# Side-chain changes in a minibinder against a Xanthomonas sensor protein

The binder covered an exposed β-strand edge and the neighbouring helices of its target, a two-component system sensor protein from Xanthomonas. All structures and binding effects described here, however plausible, were predicted rather than measured.

Target sequence: MQRLLGHISPHFTFNTLNNIRALILIDPELAREQITRFAATLRYQFTGGEEALVSVEEEMAVVRDYLGLVGMQLGKRLRYAEQVDAAALLRRVPRFCVQLLVENAIKHGLGLSSSVGDLQVGIAVQDDALHLHVRNSGRLQAGGSGGTGLANLRQRLQLSFGSRAGLELTEEGAWVVAHVWIGEGA

Starting binder, 67 residues: MQEILDYLNSDEFARMFNEGRIDAYKLILEDGKVTMEPVFPKKPVKLPLTLEQFKAKIIDAARRLAR

Here is the predicted structure of the unmutated complex.
């Protein structure tokens, strides 16, 4: 169970190592690159506490390393886009905030499906409030709205930012949308 | 990747950034390829970053997705 740490799952670790092992015989340079990417992901898990706030750019660097690894595993089944406001890059978020949202989107939206799945990350500043949107193609599962790791993330947002921050998980057409906001105090 | 670097190093990109005409970036990973588009605000903006800082962040982001 990922409570408030936002750490990499054993399943992802196993799959990543197996993919690297297969690459050693086929494309050793790519295997080396994937090891570097995986090591960066692991280092992020070990270098800060769960209570740490980090910049958006620091969080996104690890998310991108993770998506590079997952992209190799999913191949053409993953279509990813991100849009990041320059003004958002130095803003602070709970460590693993975006990572947890992205992992959740992949697990429930793109998982074992053989079809192409879409994943979008938007990070914007509107009226001095930071907005994070993680969207995946697919449908919300029954009972998936608050009894998972998202409940722990909500708690961390409340502890760090009080009532100025929150998290909602909704459906918008063919998209599941996780929306985190962190506002300025009024 | 080389297309992203060429665009970021262009006089056009530098001019638009210095005029406050770029406030975000969009990166797209599809079929193992990464592309980049600048995002334009309706009004000029002042960013808390230098041109070189902004370029470096986009390059790093694209490389992590593409590698």
């Amino acid at each position: 169970m990922q409570r408030l740490l936002g750490h990499i799952s054993p399943h992802f670790t196993f799959n990543t190592l197996n993919n690297i092992r297969a690459l050693i015989l086929i494309d050793p340079e790519l295997a080396r690159e994937q090891i570097t990417r995986f090591a960066a992901t692991l280092r992020y898990q070990f270098t800060g506490g769960e209570e740490a706030l980090v910049s958006v750019e620091e969080e996104m660097a690890v998310v991108r390393d993770y998506l590079g690894l997952v992209g190799m595993q999913l191949g053409k089944r993953l279509r990813y886009a991100e849009q990041v406001d320059a003004a958002a890059l130095l803003r602070r978020v709970p460590r693993f905030c975006v990572q947890l949202l992205v992992e959740n989107a992949i697990k429930h939206g793109l998982g074992l499906s053989s079809s192409v799945g879409d994943l979008q990350v938007g990070i914007a500043v509107q009226d001095d409030a930071l907005h994070l949107h993680v969207r995946n193609s697919g449908r919300l599962q029954a009972g998936g709205s608050g009894g998972t790791g998202l409940a722990n993330l909500r708690q961390r947002l409340q502890l760090s930012f009080g009532s100025r921050a929150g998290l909602e998980l909704t459906e918008e057409g063919a998209w599941v949308v996780a929306h985190v906001w962190i506002g300025e105090g009024a | 990747m080389q297309e992203i670097l060429d665009y970021l190093n262009s006089d056009e990109f530098a001019r638009m950034f210095n005029e406050g005409r770029i406030d975000a970036y969009k990166l797209i990973l599809e079929d193992g390829k990464v592309t980049m588009e600048p995002v334009f605000p309706k009004k000029p903006v002042k960013l808390p970053l230098t041109l070189e800082q902004f370029k470096a962040k986009i390059i790093d982001a694209a490389r992590r997705l593409a590698r």

Each candidate was made from, and compared with, the parent sequence, meaning the best design up to that point. Changes always refer to the binder.

## The paired strands and an adjacent loop

The first candidate carried p.Leu27Arg/p.Arg67Val. Leu27, in the binder's first strand, lay against target Glu82 and shared a backbone hydrogen bond with it, while binder Arg67 grazed target Leu30, Glu33, Gln34 and Arg37. Predicted affinity decreased sharply. Arg27 kept the backbone bond and formed a salt bridge with Glu82, and Val67 reached target Met72. However, Arg27 also approached the like-charged target Arg64, and binder Tyr25 lost its hold on target Arg64 and Val84. This disruption may have outweighed the new salt bridge.

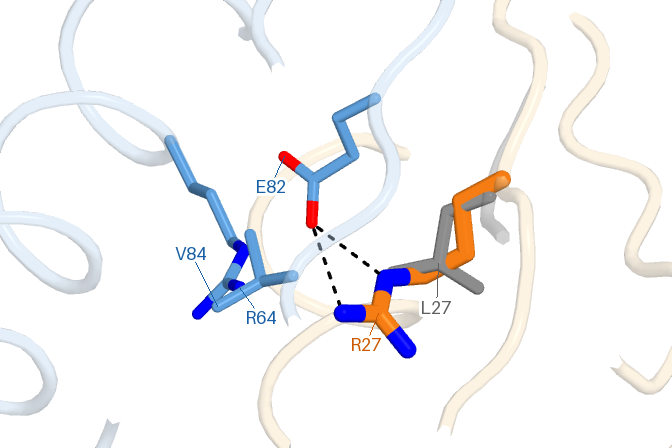
The p.Leu27Arg change near target Arg64, Glu82 and Val84, with the old side chain gray, the new one orange and target residues blue. Dashes in these pictures mark polar contacts in a single prediction; some don't hold up in repeat predictions, and the text doesn't count them.

In p.Leu27Pro/p.Leu49Ser, the strand partner of target Glu82 was replaced along with a loop leucine that lightly touched target Ala86 and Leu89. A large decrease in predicted affinity followed, and the binder could not be placed reliably. Proline lacks the amide hydrogen used in strand pairing, making it the likelier cause, although the changes were not separated.

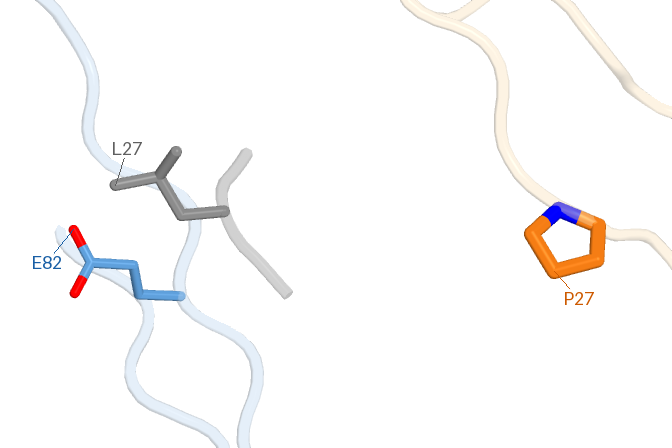
The p.Leu27Pro change, overlaid on the parent's pose beside target Glu82.

The single change p.Lys26Tyr replaced a strand lysine that skimmed target Ala81, Glu82 and Gln83. Predicted affinity was essentially unchanged, and the parent sequence was retained. The tyrosine rested against these residues, but the closer contact brought no evident benefit.

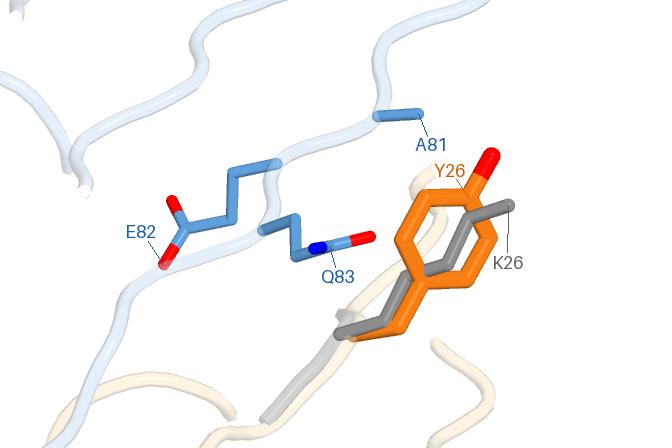
The p.Lys26Tyr change with target Ala81, Glu82 and Gln83.

Next, p.Leu49Phe altered only the loop leucine at the margin of target Ala86 and Leu89. Predicted affinity increased, and this candidate became the parent sequence. Phe49 settled against target Ala86, Leu89 and Leu90, suggesting that a flat ring fitted this nonpolar patch better than a branched side chain.

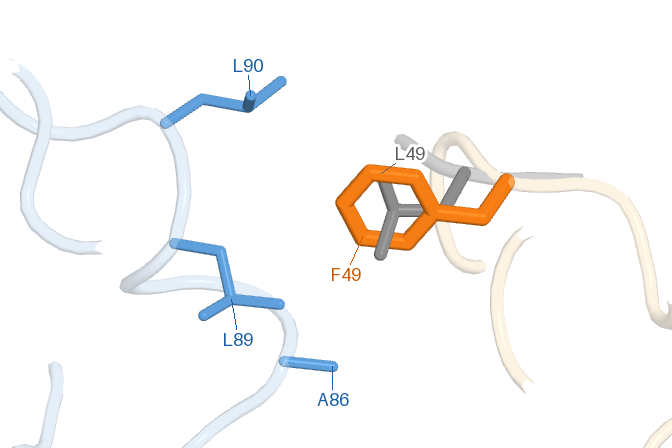
The p.Leu49Phe change with target Ala86, Leu89 and Leu90.

## The first strand and its neighbours

The pair p.Tyr25Glu/p.Leu65Ala altered two neighbours of target Arg64. Binder Tyr25 had hydrogen-bonded to it and paired with target Val84, while Leu65, in the binder's third helix, had leaned on it and on target Tyr80. Predicted affinity decreased greatly, and no dependable pose emerged. Removing two bulky side chains probably stripped away packing, though their separate effects were unknown.

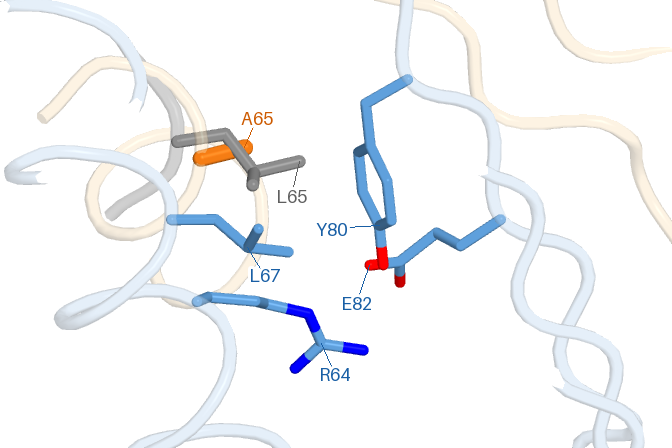
The p.Leu65Ala change, overlaid on the parent's pose with target Arg64, Leu67, Tyr80 and Glu82.

With p.Leu27Tyr, the leucine opposite target Glu82 was changed alone. The decrease in predicted affinity was large. Tyr27 preserved both the backbone bond and the packing, while binder Pro48 met target Leu90 and binder Asp23 came near the like-charged target Asp85. These contacts did not readily explain so large a loss; the site may have been too confined for the ring.

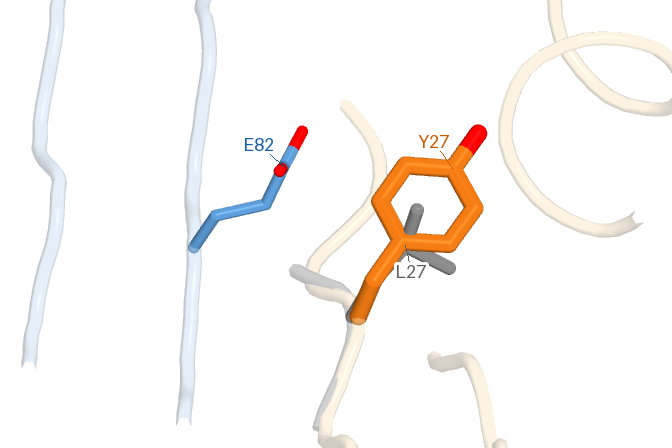
The p.Leu27Tyr change with target Glu82.

Farther along the strand, p.Leu29Phe/p.Asp31Tyr replaced a leucine that paired with and lay against target Tyr80, and a loop aspartate touching target Lys76. Predicted affinity decreased. Both new residues kept those contacts, but binder Glu30 lost its salt bridge to target Arg79. The rings may have fitted less well, although the contacts left the cause uncertain.

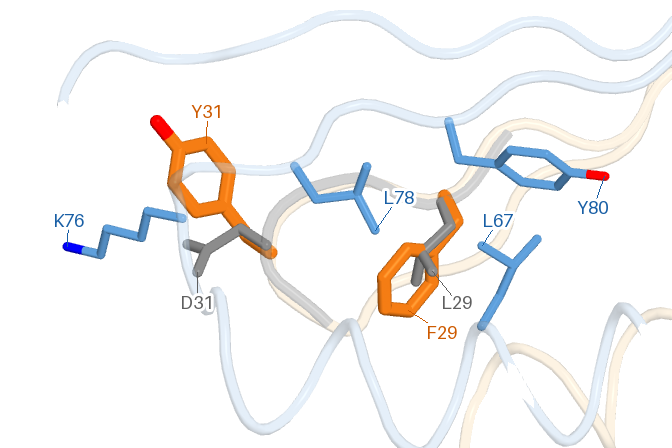
The p.Leu29Phe/p.Asp31Tyr changes with target Leu67, Lys76, Leu78 and Tyr80.

The candidate p.Leu5Ile/p.Asp23Ser combined a first-helix position lacking stable target contact with a strand position whose backbone bonded to target Ala86. It showed an increase in predicted affinity, and both changes were carried forward. Ser23 kept the backbone bond, and the salt bridge from binder Glu30 to target Arg79 was again lost, so it appeared dispensable. Removing a negative charge near target Asp85 may have helped, but Ile5 could also have contributed through the binder's fold.

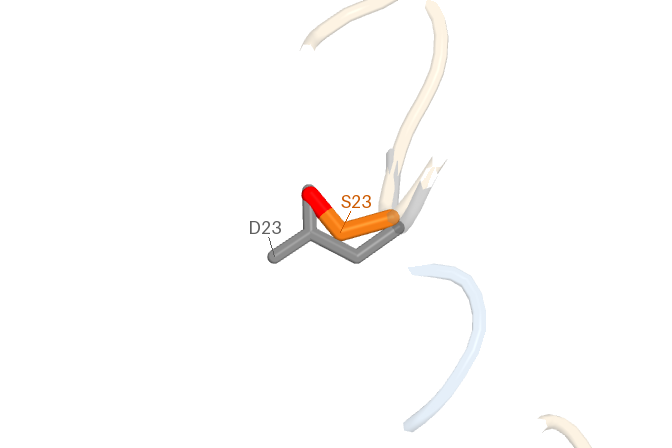
The p.Asp23Ser change, with no target residue near enough to be drawn.

## The third helix and the strand beside it

In p.Lys26Arg/p.Ala66Leu, the original lysine had brushed target Glu82 and Gln83, and the alanine's backbone had hydrogen-bonded to target Arg37. Predicted affinity stayed about level, and neither change was kept. Arg26 remained peripheral and Leu66 made the same backbone bond, consistent with little dependence on either side chain.

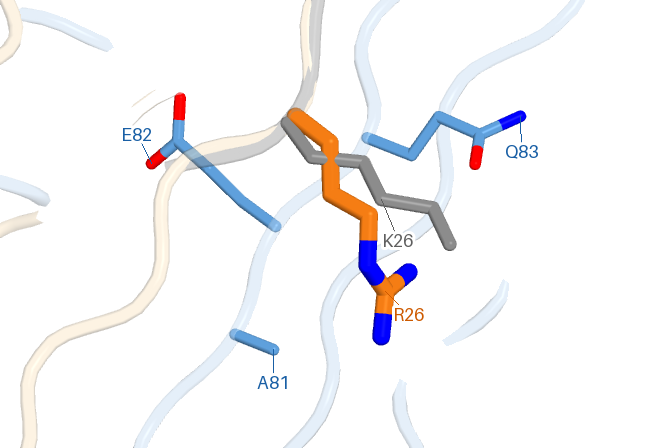
The p.Lys26Arg change with target Ala81, Glu82 and Gln83.

The changes p.Asp31Tyr/p.Leu65Trp replaced the aspartate beside target Lys76 and the leucine nestled among target Arg64, Leu67 and Tyr80. Predicted affinity decreased steeply. Trp65 retained the leucine's partners, but Tyr31 left Lys76 and only grazed target Arg79, and binder Arg67 lost a backbone bond to target Arg37. The bulky indole may have displaced the helix end, although Tyr31 could have shared responsibility.

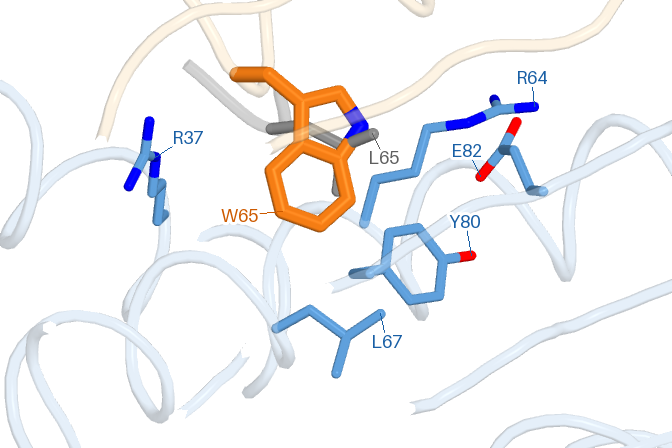
The p.Leu65Trp change with target Arg37, Arg64, Leu67, Tyr80 and Glu82.

Both sites in p.Tyr25Phe/p.Ala61Ser faced target Arg64: the tyrosine had hydrogen-bonded to it while pairing with target Val84, and the helical alanine had rested against it. No appreciable shift in predicted affinity resulted, so the parent sequence stood. Phe25 made only glancing contacts and binder Leu65 lost touch with target Leu67, whereas Ser61 gained a hydrogen bond to target Arg64. That bond possibly offset the losses.

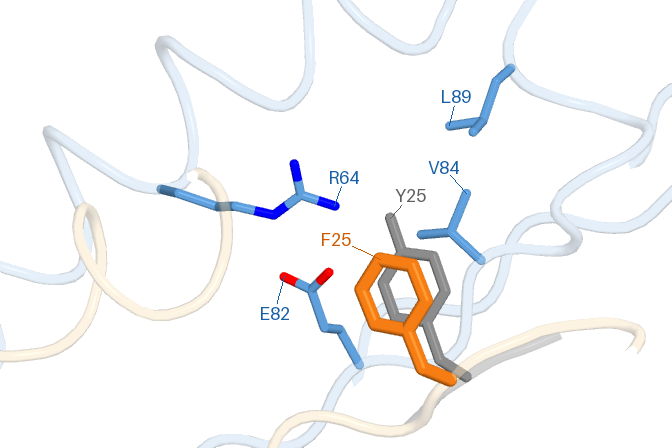
The p.Tyr25Phe change with target Arg64, Glu82, Val84 and Leu89.

Near the binder's C terminus, p.Leu65Asp/p.Arg67Asn changed the leucine contacting target Arg64, Leu67 and Tyr80, and an arginine that touched target Leu30 and bonded through its backbone to target Arg37. The result was a decrease in predicted affinity. Asp65 lost Leu67 and sat near the like-charged target Glu82, while Asn67 made only faint contacts. Placing a carboxylate at this partly nonpolar site was probably unfavorable, though its effect was not isolated.

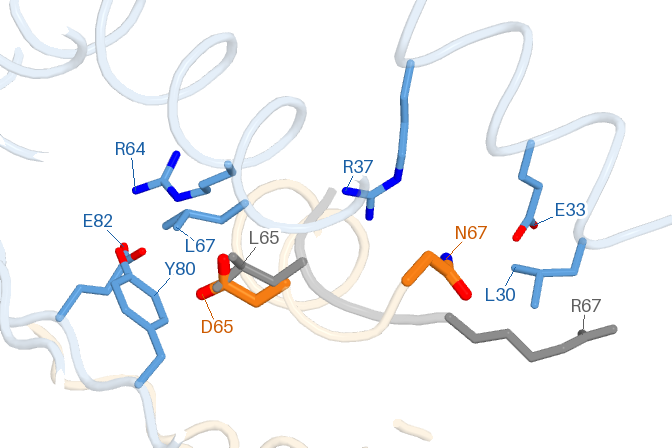
The p.Leu65Asp/p.Arg67Asn changes with target Leu30, Glu33, Arg37, Arg64, Leu67, Tyr80 and Glu82.

## The strand edge and its flanking patches

The pair p.Leu27Ala/p.Phe49Leu shortened the side chain opposite target Glu82 and removed the ring covering target Ala86, Leu89 and Leu90. Predicted affinity decreased. Ala27 still paired with Glu82, but Leu49 scarcely reached its patch. Reversing the earlier gain at position 49 could have accounted for the loss, leaving the cost of alanine unclear.

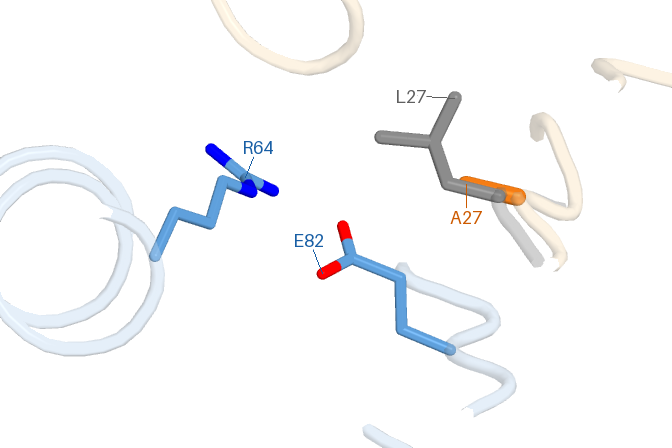
The p.Leu27Ala change with target Arg64 and Glu82.

Two strand residues were trimmed in p.Ala24Gly/p.Ile28Val; the alanine had lain against target Asp85, and the isoleucine had skimmed target Tyr80 and Ala81. Predicted affinity increased, making this the new parent sequence. Gly24 only brushed target Val84, Asp85 and Ala86, and Val28 remained marginal. The contacts did not explain the gain, and neither change could be credited alone.

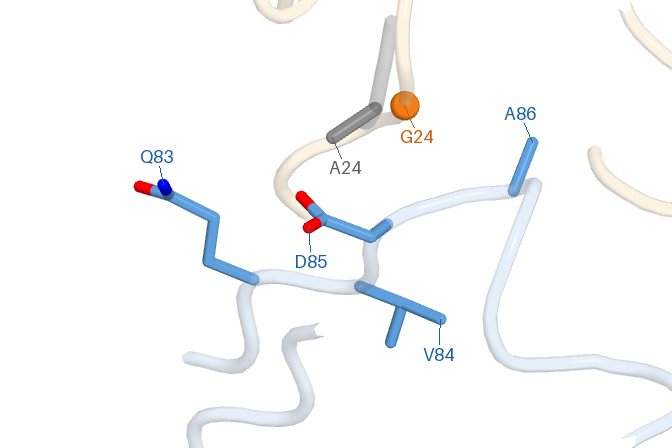
The p.Ala24Gly change with target Gln83, Val84, Asp85 and Ala86.

In the third helix, p.Lys57Trp/p.Leu65Arg replaced a lysine salt-bridged to target Glu57 and the leucine seated against target Arg64, Leu67 and Tyr80. This candidate decreased predicted affinity. Trp57 reached target Leu89 and Leu90, but the salt bridge disappeared and binder Phe49 lost Leu89. Arg65 gave up Tyr80 and approached the positively charged target Arg37. Poorer charge matching at either site could have contributed.

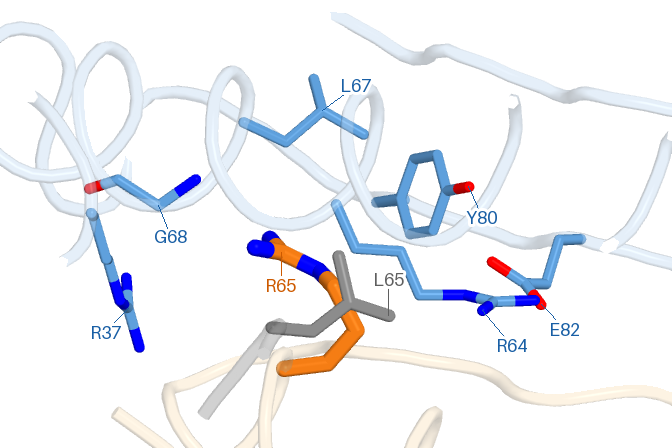
The p.Leu65Arg change with target Arg37, Arg64, Leu67, Gly68, Tyr80 and Glu82.

The loop changes p.Lys43Ser/p.Phe49His affected a lysine without lasting target contact and the ring lying on target Ala86, Leu89 and Leu90. Predicted affinity held roughly steady, and the changes were not adopted. His49 lay against Ala86 alone, hinting that ring shape mattered more than contact with the two leucines, unless Ser43 compensated.

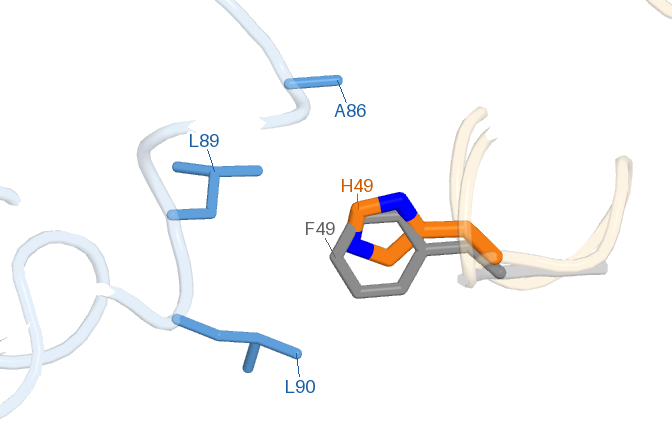
The p.Phe49His change with target Ala86, Leu89 and Leu90.

## The whole interface

The best design carried p.Leu5Ile/p.Asp23Ser/p.Ala24Gly/p.Ile28Val/p.Leu49Phe. Its interface was modelled with confidence, and its predicted affinity was greatly increased over that of the starting binder.

Final sequence: MQEIIDYLNSDEFARMFNEGRISGYKLVLEDGKVTMEPVFPKKPVKLPFTLEQFKAKIIDAARRLAR

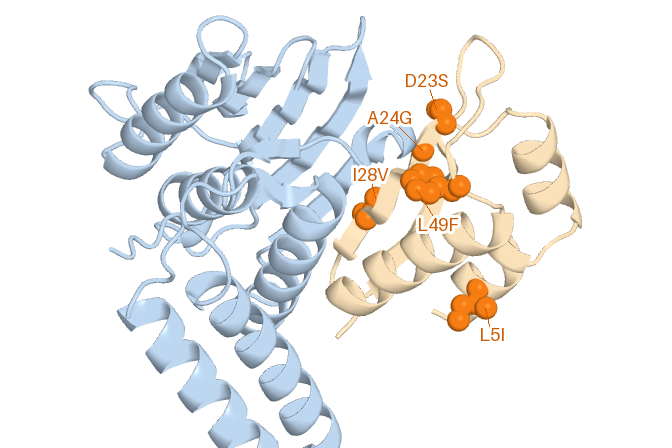
The final complex, with the target pale blue, the binder pale orange and side chains that differ from the start as orange spheres.

The predictions favored a binder strand whose backbone at positions 23, 25, 27 and 29 paired with target Ala86, Val84, Glu82 and Tyr80, respectively. Leucine was preferred at 27 and, less certainly, at 29. Neutral Ser23 and the smaller Gly24 and Val28 were favored within paired changes, while position 26 tolerated substitution. A hydroxyl near target Arg64, from binder Tyr25 or possibly Ser61, appeared suitable.

Around the strand, the predictions favored a ring at binder position 49 beside target Ala86 and leucine at 65 against target Arg64, Leu67 and Tyr80. The best design also kept salt bridges from binder Lys57 to target Glu57 and from binder Arg64 to target Asp65. The clearest substitution to avoid was tyrosine at 27. Paired changes also argued against proline or arginine at 27, glutamate at 25, tyrosine at 31, and tiny, very bulky or charged side chains at 65.